# Substitutions in a minibinder against a Faecalibacillus DUF1284 protein

The target is a DUF1284 domain-containing protein from Faecalibacillus.

Target sequence: MNIKITPYHLFCIIKKYGENIELFHPDLKKQNDYYFVANSIIYRDIKFIAFTISEDDICKPCVYNEDNLCKVRDESYKNINKIIFDKLELVENNFYDFNYIIQLLQRKINFKMINECYYSCSINEKRKILRNMENGLNKLMNKQ

Starting binder: NKIKKKIERLERKIKIFEEGIKGMEEAHKIKGGNEFKKRFLEKFKARLEALKAKLEKAKEELKK

Folding the sequences together gives this model.
Amino acid sequence: MNIKITPYHLFCIIKKYGENIELFHPDLKKQNDYYFVANSIIYRDIKFIAFTISEDDICKPCVYNEDNLCKVRDESYKNINKIIFDKLELVENNFYDFNYIIQLLQRKINFKMINECYYSCSINEKRKILRNMENGLNKLMNKQ
Amino acid sequence: NKIKKKIERLERKIKIFEEGIKGMEEAHKIKGGNEFKKRFLEKFKARLEALKAKLEKAKEELKK
């Protein structure tokens, strides 16, 4: 299966997997595809992955997708994704092998990256995010 | 003690999967499922049955 996702959504899914979430449940109110995309990632049902700055496969079916309060249209959200695109040297809408992306993240994730992407979090929150992302990446690598 | 802890872990995991599967079935009623979503749901149902079998085996070991 192939997906298109924002890098920030991928980071959040990996972090939550590192927090020992084993199954993502649907949000029946928003009706987005977060649960489906996230479960497809953590159960390794993804072959190719493409990236976008804002609206992705998670957001498209959401009942609030065109709402002005939707965070994916906020400039701050777009800027976080642009930072991740730059640091990982990603080309928008290019399909990458999913294993390549997980290996790339394993090499690139460090505190400096977390500090820039989660700039509004406290130092303790950033440390926890880094640990959880490292744990999530290790679990994904072991499921191969 | 080890077996009792294993039983507790399996019971928690079974509950998580039962609630998740129920939610996915409700989601498919609202927006419909596609072939990938339906196949994915069947994989989780199969995993739930495997967990239940492990739980029954652990309960039998506790009786010994």
């Amino acid at each position: 299966m192939n997906i298109k996702i924002t890098p920030y959504h991928l980071f959040c899914i990996i972090k939550k997997y590192g927090e020992n979430i084993e199954l993502f449940h649907p949000d029946l109110k928003k009706q987005n595809d977060y649960y489906f995309v996230a479960n497809s990632i953590i159960y390794r049902d993804i072959k190719f992955i493409a990236f976008t700055i804002s609206e992705d496969d998670i957001c498209k079916p959401c009942v609030y997708n065109e709402d002005n309060l939707c965070k994916v249209r906020d400039e701050s959200y777009k800027n976080i994704n642009k930072i991740i695109f730059d640091k990982l040297e990603l080309v928008e809408n290019n399909f990458y092998d999913f294993n390549y992306i997980i290996q790339l993240l394993q090499r690139k994730i460090n505190f400096k990256m977390i500090n820039e992407c989660y700039y509004s979090c406290s130092i303790n929150e950033k440390r926890k995010i880094l640990r959880n992302m490292e744990n999530g990446l290790n679990k994904l690598m072991n499921k191969q | 003690n080890k077996i009792k802890k294993k039983i507790e872990r399996l019971e928690r995991k079974i509950k998580i999967f039962e609630e998740g599967i129920k939610g996915m079935e409700e989601a498919h009623k609202i927006k419909g499922g596609n072939e990938f979503k339906k196949r994915f749901l069947e994989k989780f149902k199969a995993r739930l049955e495997a967990l239940k079998a492990k739980l029954e085996k652990a309960k039998e070991e506790l009786k010994k």

None of these binders has been made or assayed, so every structure and outcome is a computed prediction.

## Helix 1 and the target's loop

Round 1 makes Ala27Gly in the binder's first helix, removing a methyl group that rests on target Pro26. Computed binding falls sharply. Gly27 only grazes target Leu28, and binder Met24, Glu26 and Lys31 lose their packing against target Leu23, Leu28 and Gln31, respectively. Glycine probably both leaves a gap and loosens the helix. The starting binder remains the parent, the best design so far, on which the next substitutions are made.

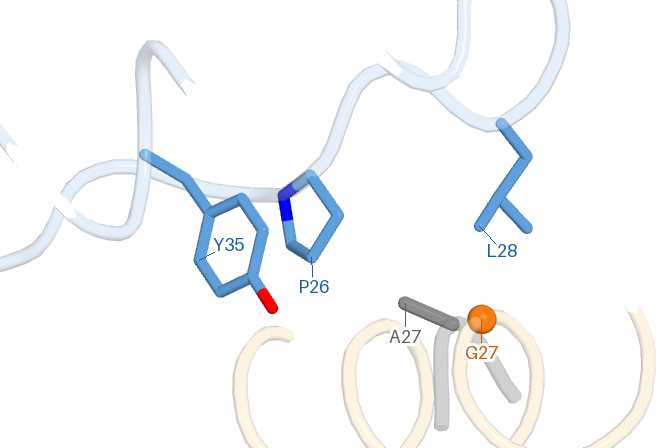
Ala27Gly beside target Pro26, Leu28 and Tyr35, with the old side chain gray, the new residue orange and the target's residues blue. In every panel, a dashed line is a polar contact in that particular model; the text follows the consensus of the predictions, so the two can differ.

Round 2 combines Gly20Gln, Gly23Val, Ile30His and Phe40Val. The two glycines skim the target loop between Leu23 and Leu28, Ile30 leans on target Gln31, and Phe40, on helix 2, covers target Phe36, Asn39, Ser40 and Asp45. Computed binding goes far down, and no reliable bound arrangement emerges. Larger side chains at the glycines may crowd the loop, though the four effects cannot be separated.

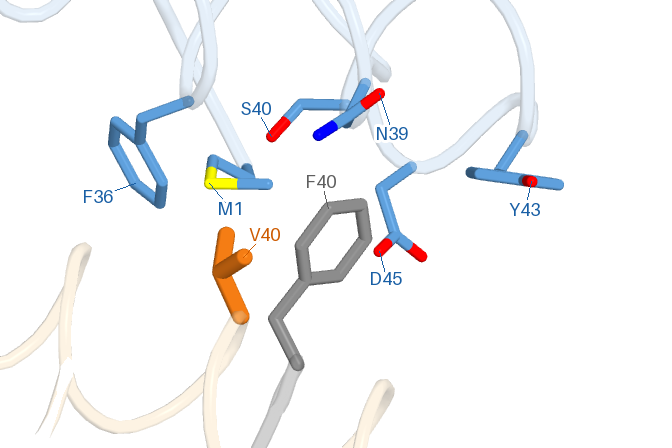
Phe40Val with target Phe36, Asn39, Ser40, Tyr43 and Asp45.

Round 3 tries Gly20Ala, where the glycine lightly touches target Leu23, His25 and Pro26. Computed binding goes down. Ala20 packs against Leu23 and His25, and binder Ile16 also reaches Leu23, but binder Met24 loses Leu23 and Ala27 loses Pro26. Even a methyl group seems to prop the helix away from the loop, gaining local contacts at the expense of those further along.

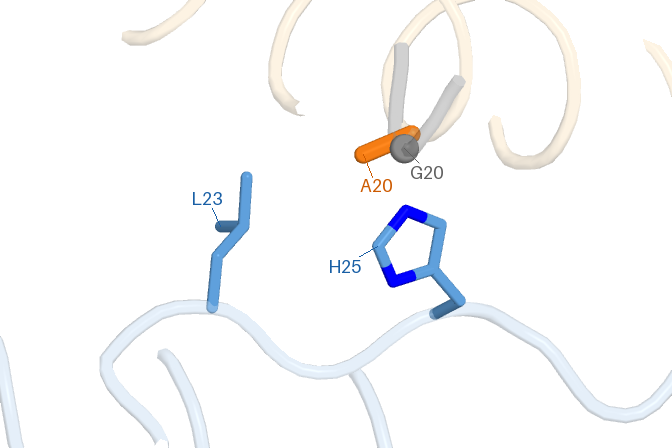
Gly20Ala next to target Leu23 and His25.

In round 4, Glu26Met replaces a helix 1 glutamate that lies against target Leu28. Computed binding is essentially unchanged, and the parent keeps Glu26. Methionine makes the same contact, which suggests that the glutamate's methylene groups already supply what this leucine can use.

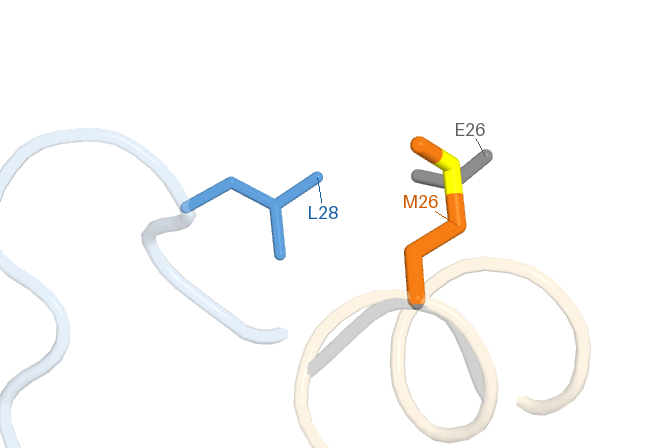
Glu26Met alongside target Leu28.

## Around target Tyr43, His25 and Asp33

Round 5 makes Arg47Lys on helix 2, where the arginine rests against target Tyr43. Computed binding goes up, and Lys47 enters the parent. The lysine also lies on Tyr43, while binder Lys43 loses its salt bridge to target Asp45. A slimmer cationic side chain may sit more comfortably on the aromatic ring, but the contacts do not explain the gain.

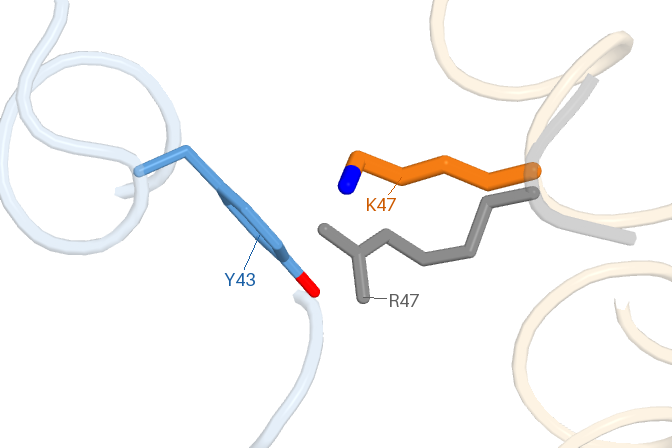
Arg47Lys beside target Tyr43.

Round 6 brings Ile16Met, Lys31Ile, Lys37Asp and Phe44Ser. Ile16 hydrogen-bonds through its backbone to target His25, and Lys31 touches target Gln31 and bonds to the backbone of Pro61. Lys37 pairs with target Asp33 and lies on target Phe36, while Phe44 contacts target Leu23, Asn39 and Tyr43. The result is a large drop in computed binding, with no dependable placement of the binder. An acid facing Asp33 and the loss of a well-packed ring are both plausible causes.

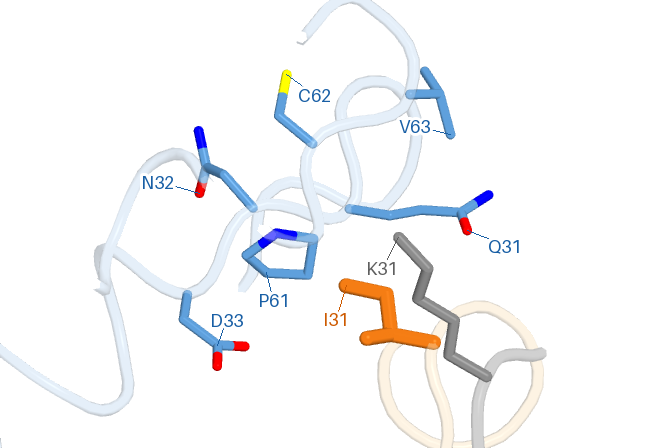
Lys31Ile near target Gln31, Asp33 and Pro61, with the variant overlaid on the earlier design's pose.

Round 7, Glu19Gln, removes the charge from a helix 1 residue that just brushes target His25. Computed binding holds steady, so Glu19 stays. The glutamine is equally marginal to the interface, and the charge here appears to matter little.

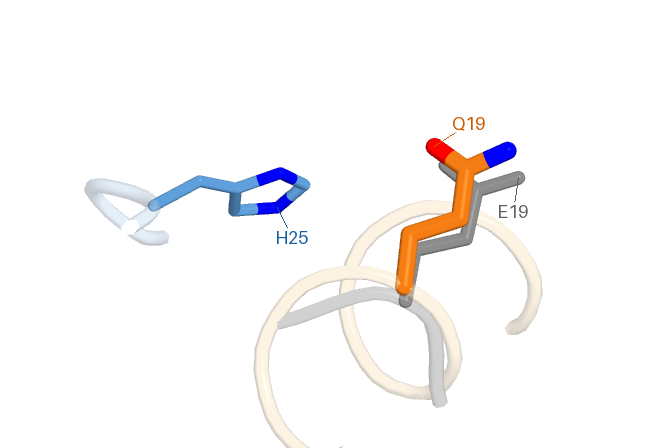
Glu19Gln near target His25.

Round 8 tests Lys37His, replacing the lysine that forms a salt bridge with target Asp33 and rests on target Phe36. This lowers computed binding. Histidine keeps the packing and hydrogen-bonds to Asp33, and binder Ile30 picks up target Leu28. A mostly neutral imidazole is probably a weaker partner for the carboxylate than a charged amine.

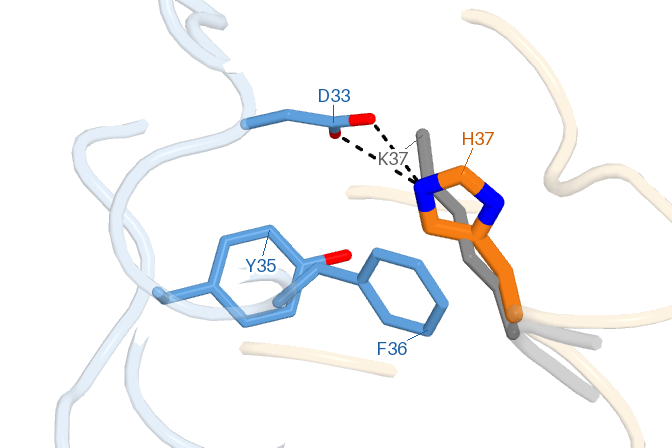
Lys37His with target Asp33, Tyr35 and Phe36.

Round 9 reverses the charge of that same partner of target Asp33 and Phe36, with Lys37Glu. Computed binding goes down steeply. Glu37 still touches target Phe36 but puts a negative charge beside Asp33. Binder Lys31 leaves target Gln31 and Pro61 to pair with Asp33, and the binder's own Phe36 loses contact with the target's Phe36. The order of lysine, then histidine, then glutamate fits an electrostatic preference set by the aspartate.

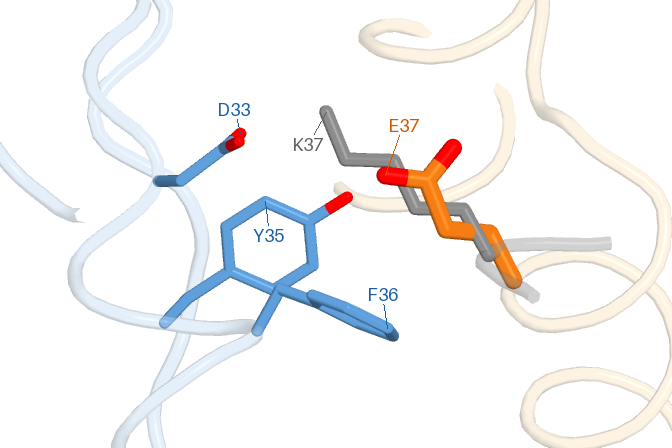
Lys37Glu with target Asp33, Tyr35 and Phe36.

## Across the target's helix and the adjoining loop

Round 10 combines Glu19Asn, Lys31Arg, Phe40His and Phe44Asp. Glu19 sits at the edge of target His25, and Lys31 reaches target Gln31 and Pro61. Between them, the two phenylalanines cover the target helix from Phe36 to Tyr43, plus Leu23 and Asp45. Computed binding drops a long way, and the model cannot place the binder with confidence. Asp44 is a reasonable suspect, since burying a carboxylate in place of a ring is costly, but it is not tested alone.

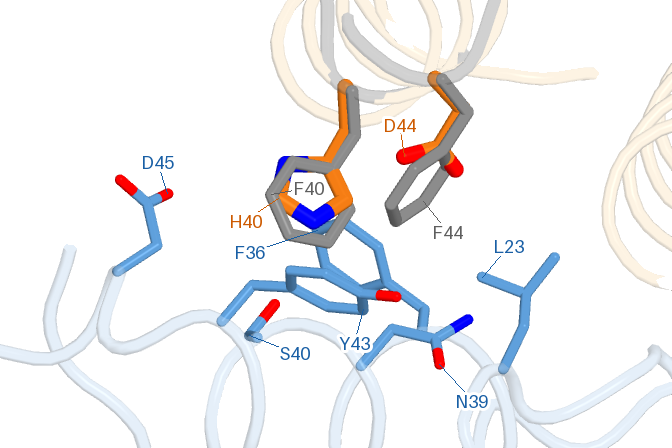
Phe40His and Phe44Asp near target Leu23, Phe36, Asn39 and Tyr43, with the variant overlaid on the earlier design's pose.

Round 11 alters helix 1 with Ile16Thr, Phe17Val, Glu19Asn and Gly23Ile. The Ile16 backbone bonds to target His25, Phe17 rests on target Leu23, and Glu19 and Gly23 skirt the same loop. There is a severe fall in computed binding, and the bound geometry becomes uncertain. Threonine, valine and isoleucine are beta-branched, and adding such residues may strain the helix, while Ile23 could also crowd target Pro26 and Leu28.

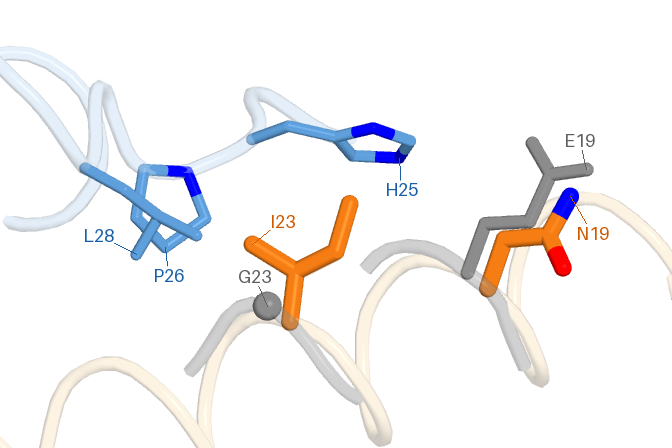
Gly23Ile and Glu19Asn by target His25, Pro26 and Leu28.

Round 12, Glu19Asp, shortens the acid that grazes target His25. Computed binding stays about level, and the parent is retained. Aspartate makes the same glancing contact, so with the glutamine result, position 19 looks tolerant of modest changes in length or charge.

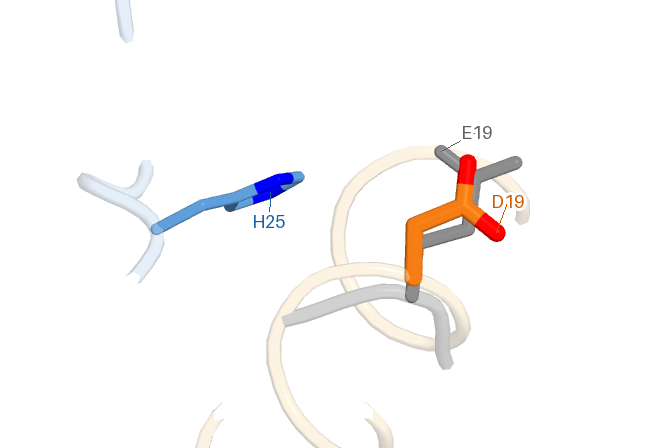
Glu19Asp near target His25.

Round 13 makes Met24Phe, His28Ala, Ile30Val and Lys43Arg. Met24 nestles among target Leu23, Pro26 and Tyr35, His28 brushes that tyrosine, Ile30 meets target Gln31, and Lys43 has no consistent partner. Computed binding declines. Phe24 and Val30 keep their predecessors' contacts, Ala28 has none that persist, and Arg43 pairs with target Asp45.

Elsewhere, binder Ile16 trades its bond to target His25 for packing on Leu23, binder Ala27 and Phe40 gain target Tyr35, and Phe40 leaves target Ser40 and Asp45. The rigid ring at 24 may shift how the binder sits, though any of the four substitutions could contribute.

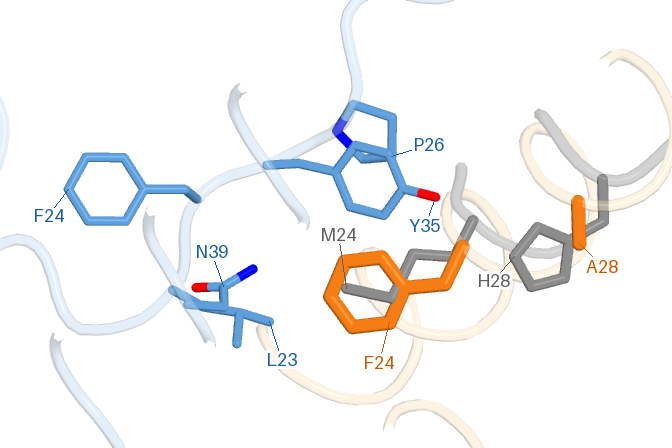
Met24Phe and His28Ala among target Leu23, Pro26 and Tyr35.

Round 14 is Phe40Gln, replacing the helix 2 ring that spans target Phe36, Asn39, Ser40 and Asp45. Computed binding rises, and Gln40 joins Lys47 in the parent. The glutamine still packs against target Phe36, and it adds hydrogen bonds to that residue's backbone and to Ser40. Much of this patch is polar, so an amide probably satisfies groups that the ring merely covers.

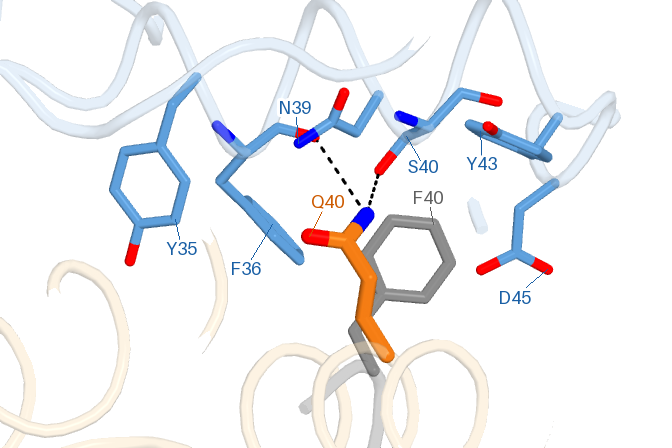
Phe40Gln with target Phe36, Asn39, Ser40 and Asp45.

## The surface around target Gln31 and Tyr35

Round 15 combines Ala27Leu, Lys31Arg, Lys37His and Ala46Val. Ala27 touches target Pro26, Lys31 engages target Gln31 and Pro61, Lys37 holds target Asp33 and Phe36, and Ala46 makes no lasting contact. Computed binding goes up, and all four substitutions pass into the parent.

Leu27 now reaches target Leu28, Gln31 and Tyr35. Arg31 bonds to the backbone of target Gln31, rests on Pro61 and forms a salt bridge with Asp33. His37 hydrogen-bonds to that aspartate and packs against it and target Phe36, while Val46 stays out of the interface. Binder His28 gains a hydrogen bond to target Tyr35, and binder Lys13 loses its salt bridge to target Glu22. Lys37His is unfavorable alone in round 8, and may be tolerated here because Arg31 takes over the charge pairing.

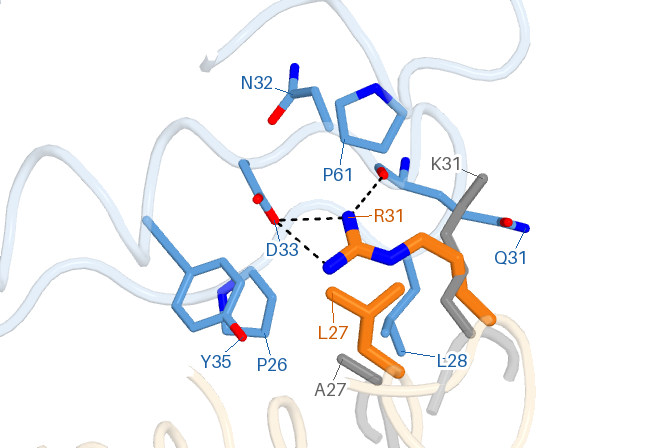
Lys31Arg and Ala27Leu with target Leu28, Gln31, Asp33, Tyr35 and Pro61.

Round 16, Leu27Ala, trims back the side chain that contacts target Leu28, Gln31 and Tyr35. Computed binding goes down. The alanine returns to target Pro26, and binder His28 loses its bond to Tyr35. This isolates Leu27 as a contributor in the parent, probably through filling space and steadying the tyrosine. Together with Ala27Gly, it suggests that this site rewards aliphatic bulk.

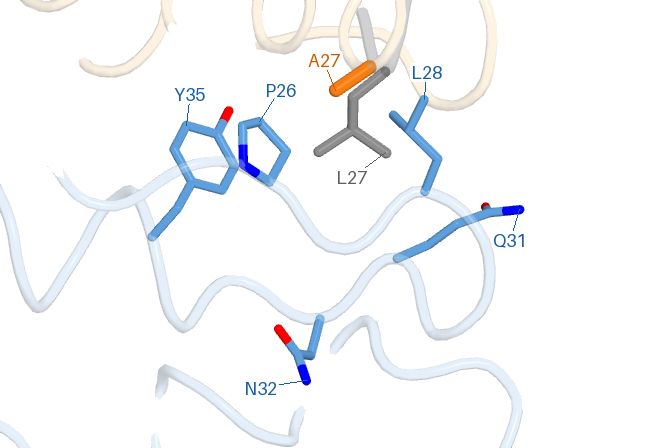
Leu27Ala among target Pro26, Leu28, Gln31 and Tyr35.

Round 17 introduces Ile16Tyr, Gly20Ser, Gly23Met and Leu27His. In the parent, the backbones of Ile16 and Gly20 both bond to target His25, Gly23 skims target Pro26 and Leu28, and Leu27 sits against target Leu28, Gln31 and Tyr35. Computed binding falls heavily.

Yet the new residues all find partners. Tyr16 and Ser20 each pack against target Leu23 and His25 and bond to the histidine, and Tyr16 also bonds to the Leu23 backbone. Met23 lies on target His25 and Pro26, and His27 adds Pro26 to the leucine's contacts. These contacts do not account for the loss. Possibly the added bulk prevents close backbone approach, or the polar His27 is costly to bury.

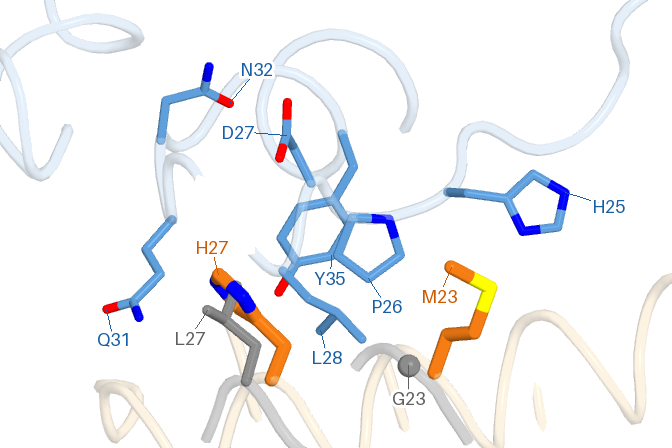
Leu27His and Gly23Met near target His25, Pro26, Leu28, Gln31 and Tyr35.

Round 18 makes Ile16Val, Met24Arg, His28Gly and Phe44Leu. The Ile16 backbone and His28 bond to target His25 and Tyr35, respectively. Met24 contacts target Leu23, Pro26 and Tyr35, and Phe44 contacts target Leu23, Asn39 and Tyr43. Computed binding is far lower, and the binder docks differently. Val16 now meets target Asn39 and Tyr43, Arg24 engages target Asp33, Tyr35 and Phe36, Leu44 moves to target Phe36, and Gly28 has no stable partner. A charge in the methionine's nonpolar niche could drive this rearrangement, although the other substitutions may share responsibility.

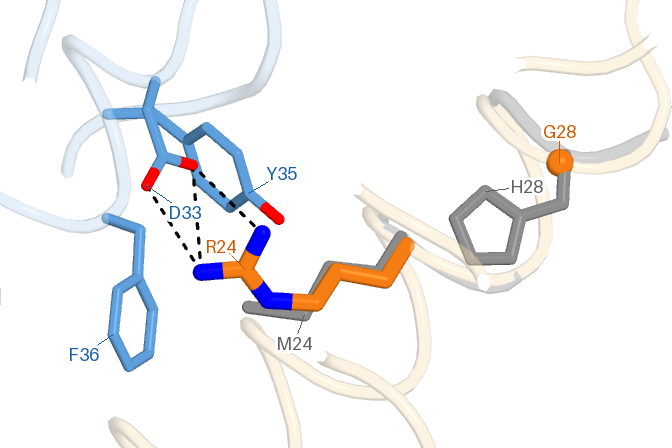
Met24Arg and His28Gly by target Asp33, Tyr35 and Phe36, with the old binder overlaid on the new pose.

## The whole interface

The best design overall is the one from round 15, carrying Ala27Leu, Lys31Arg, Lys37His, Phe40Gln, Ala46Val and Arg47Lys. Its computed binding is far above that of the starting binder, and its interface is predicted with confidence.

Final binder: NKIKKKIERLERKIKIFEEGIKGMEELHKIRGGNEFHKRQLEKFKVKLEALKAKLEKAKEELKK

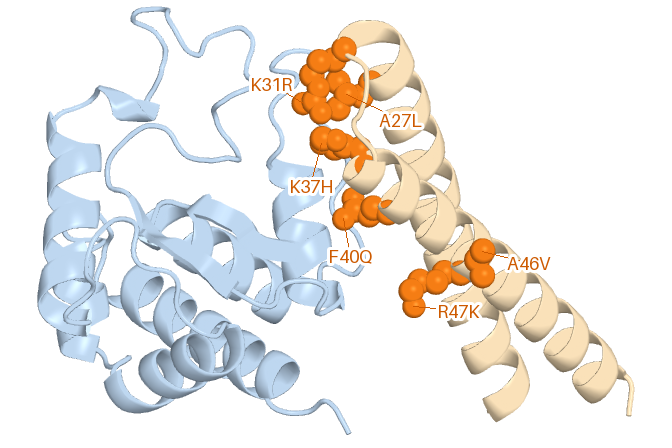
The final complex, with the target pale blue, the binder pale orange and the side chains that differ from the start as orange spheres.

On helix 1, the predictions favor a flat face against the target's His25 loop, with glycine at 20 and backbone hydrogen bonds from 16 and 20. Glycine probably suits 23 as well, though it is changed only in combinations. Further along they favor nonpolar bulk, with Leu27 against target Leu28, Gln31 and Tyr35 and His28 bonding to that tyrosine. Target Asp33 appears to want a positive partner, whether the binder's Lys37 or Arg31.

On helix 2, they favor glutamine over phenylalanine at 40, beside target Ser40, and lysine over arginine at 47, on target Tyr43. Binder Phe17, Met24 and Phe44 form the modelled hydrophobic cluster around target Leu23 and seem worth keeping, although none is varied alone. Binder positions 19 and 26 tolerate the single substitutions tried.

The predictions disfavor shrinking binder residue 27, enlarging 20 or placing an acid at 37, and they argue less directly against charges at 24 or 44. Additional contacts do not by themselves raise computed binding, which seems to depend more on matching each side chain's size and polarity to its patch of the target.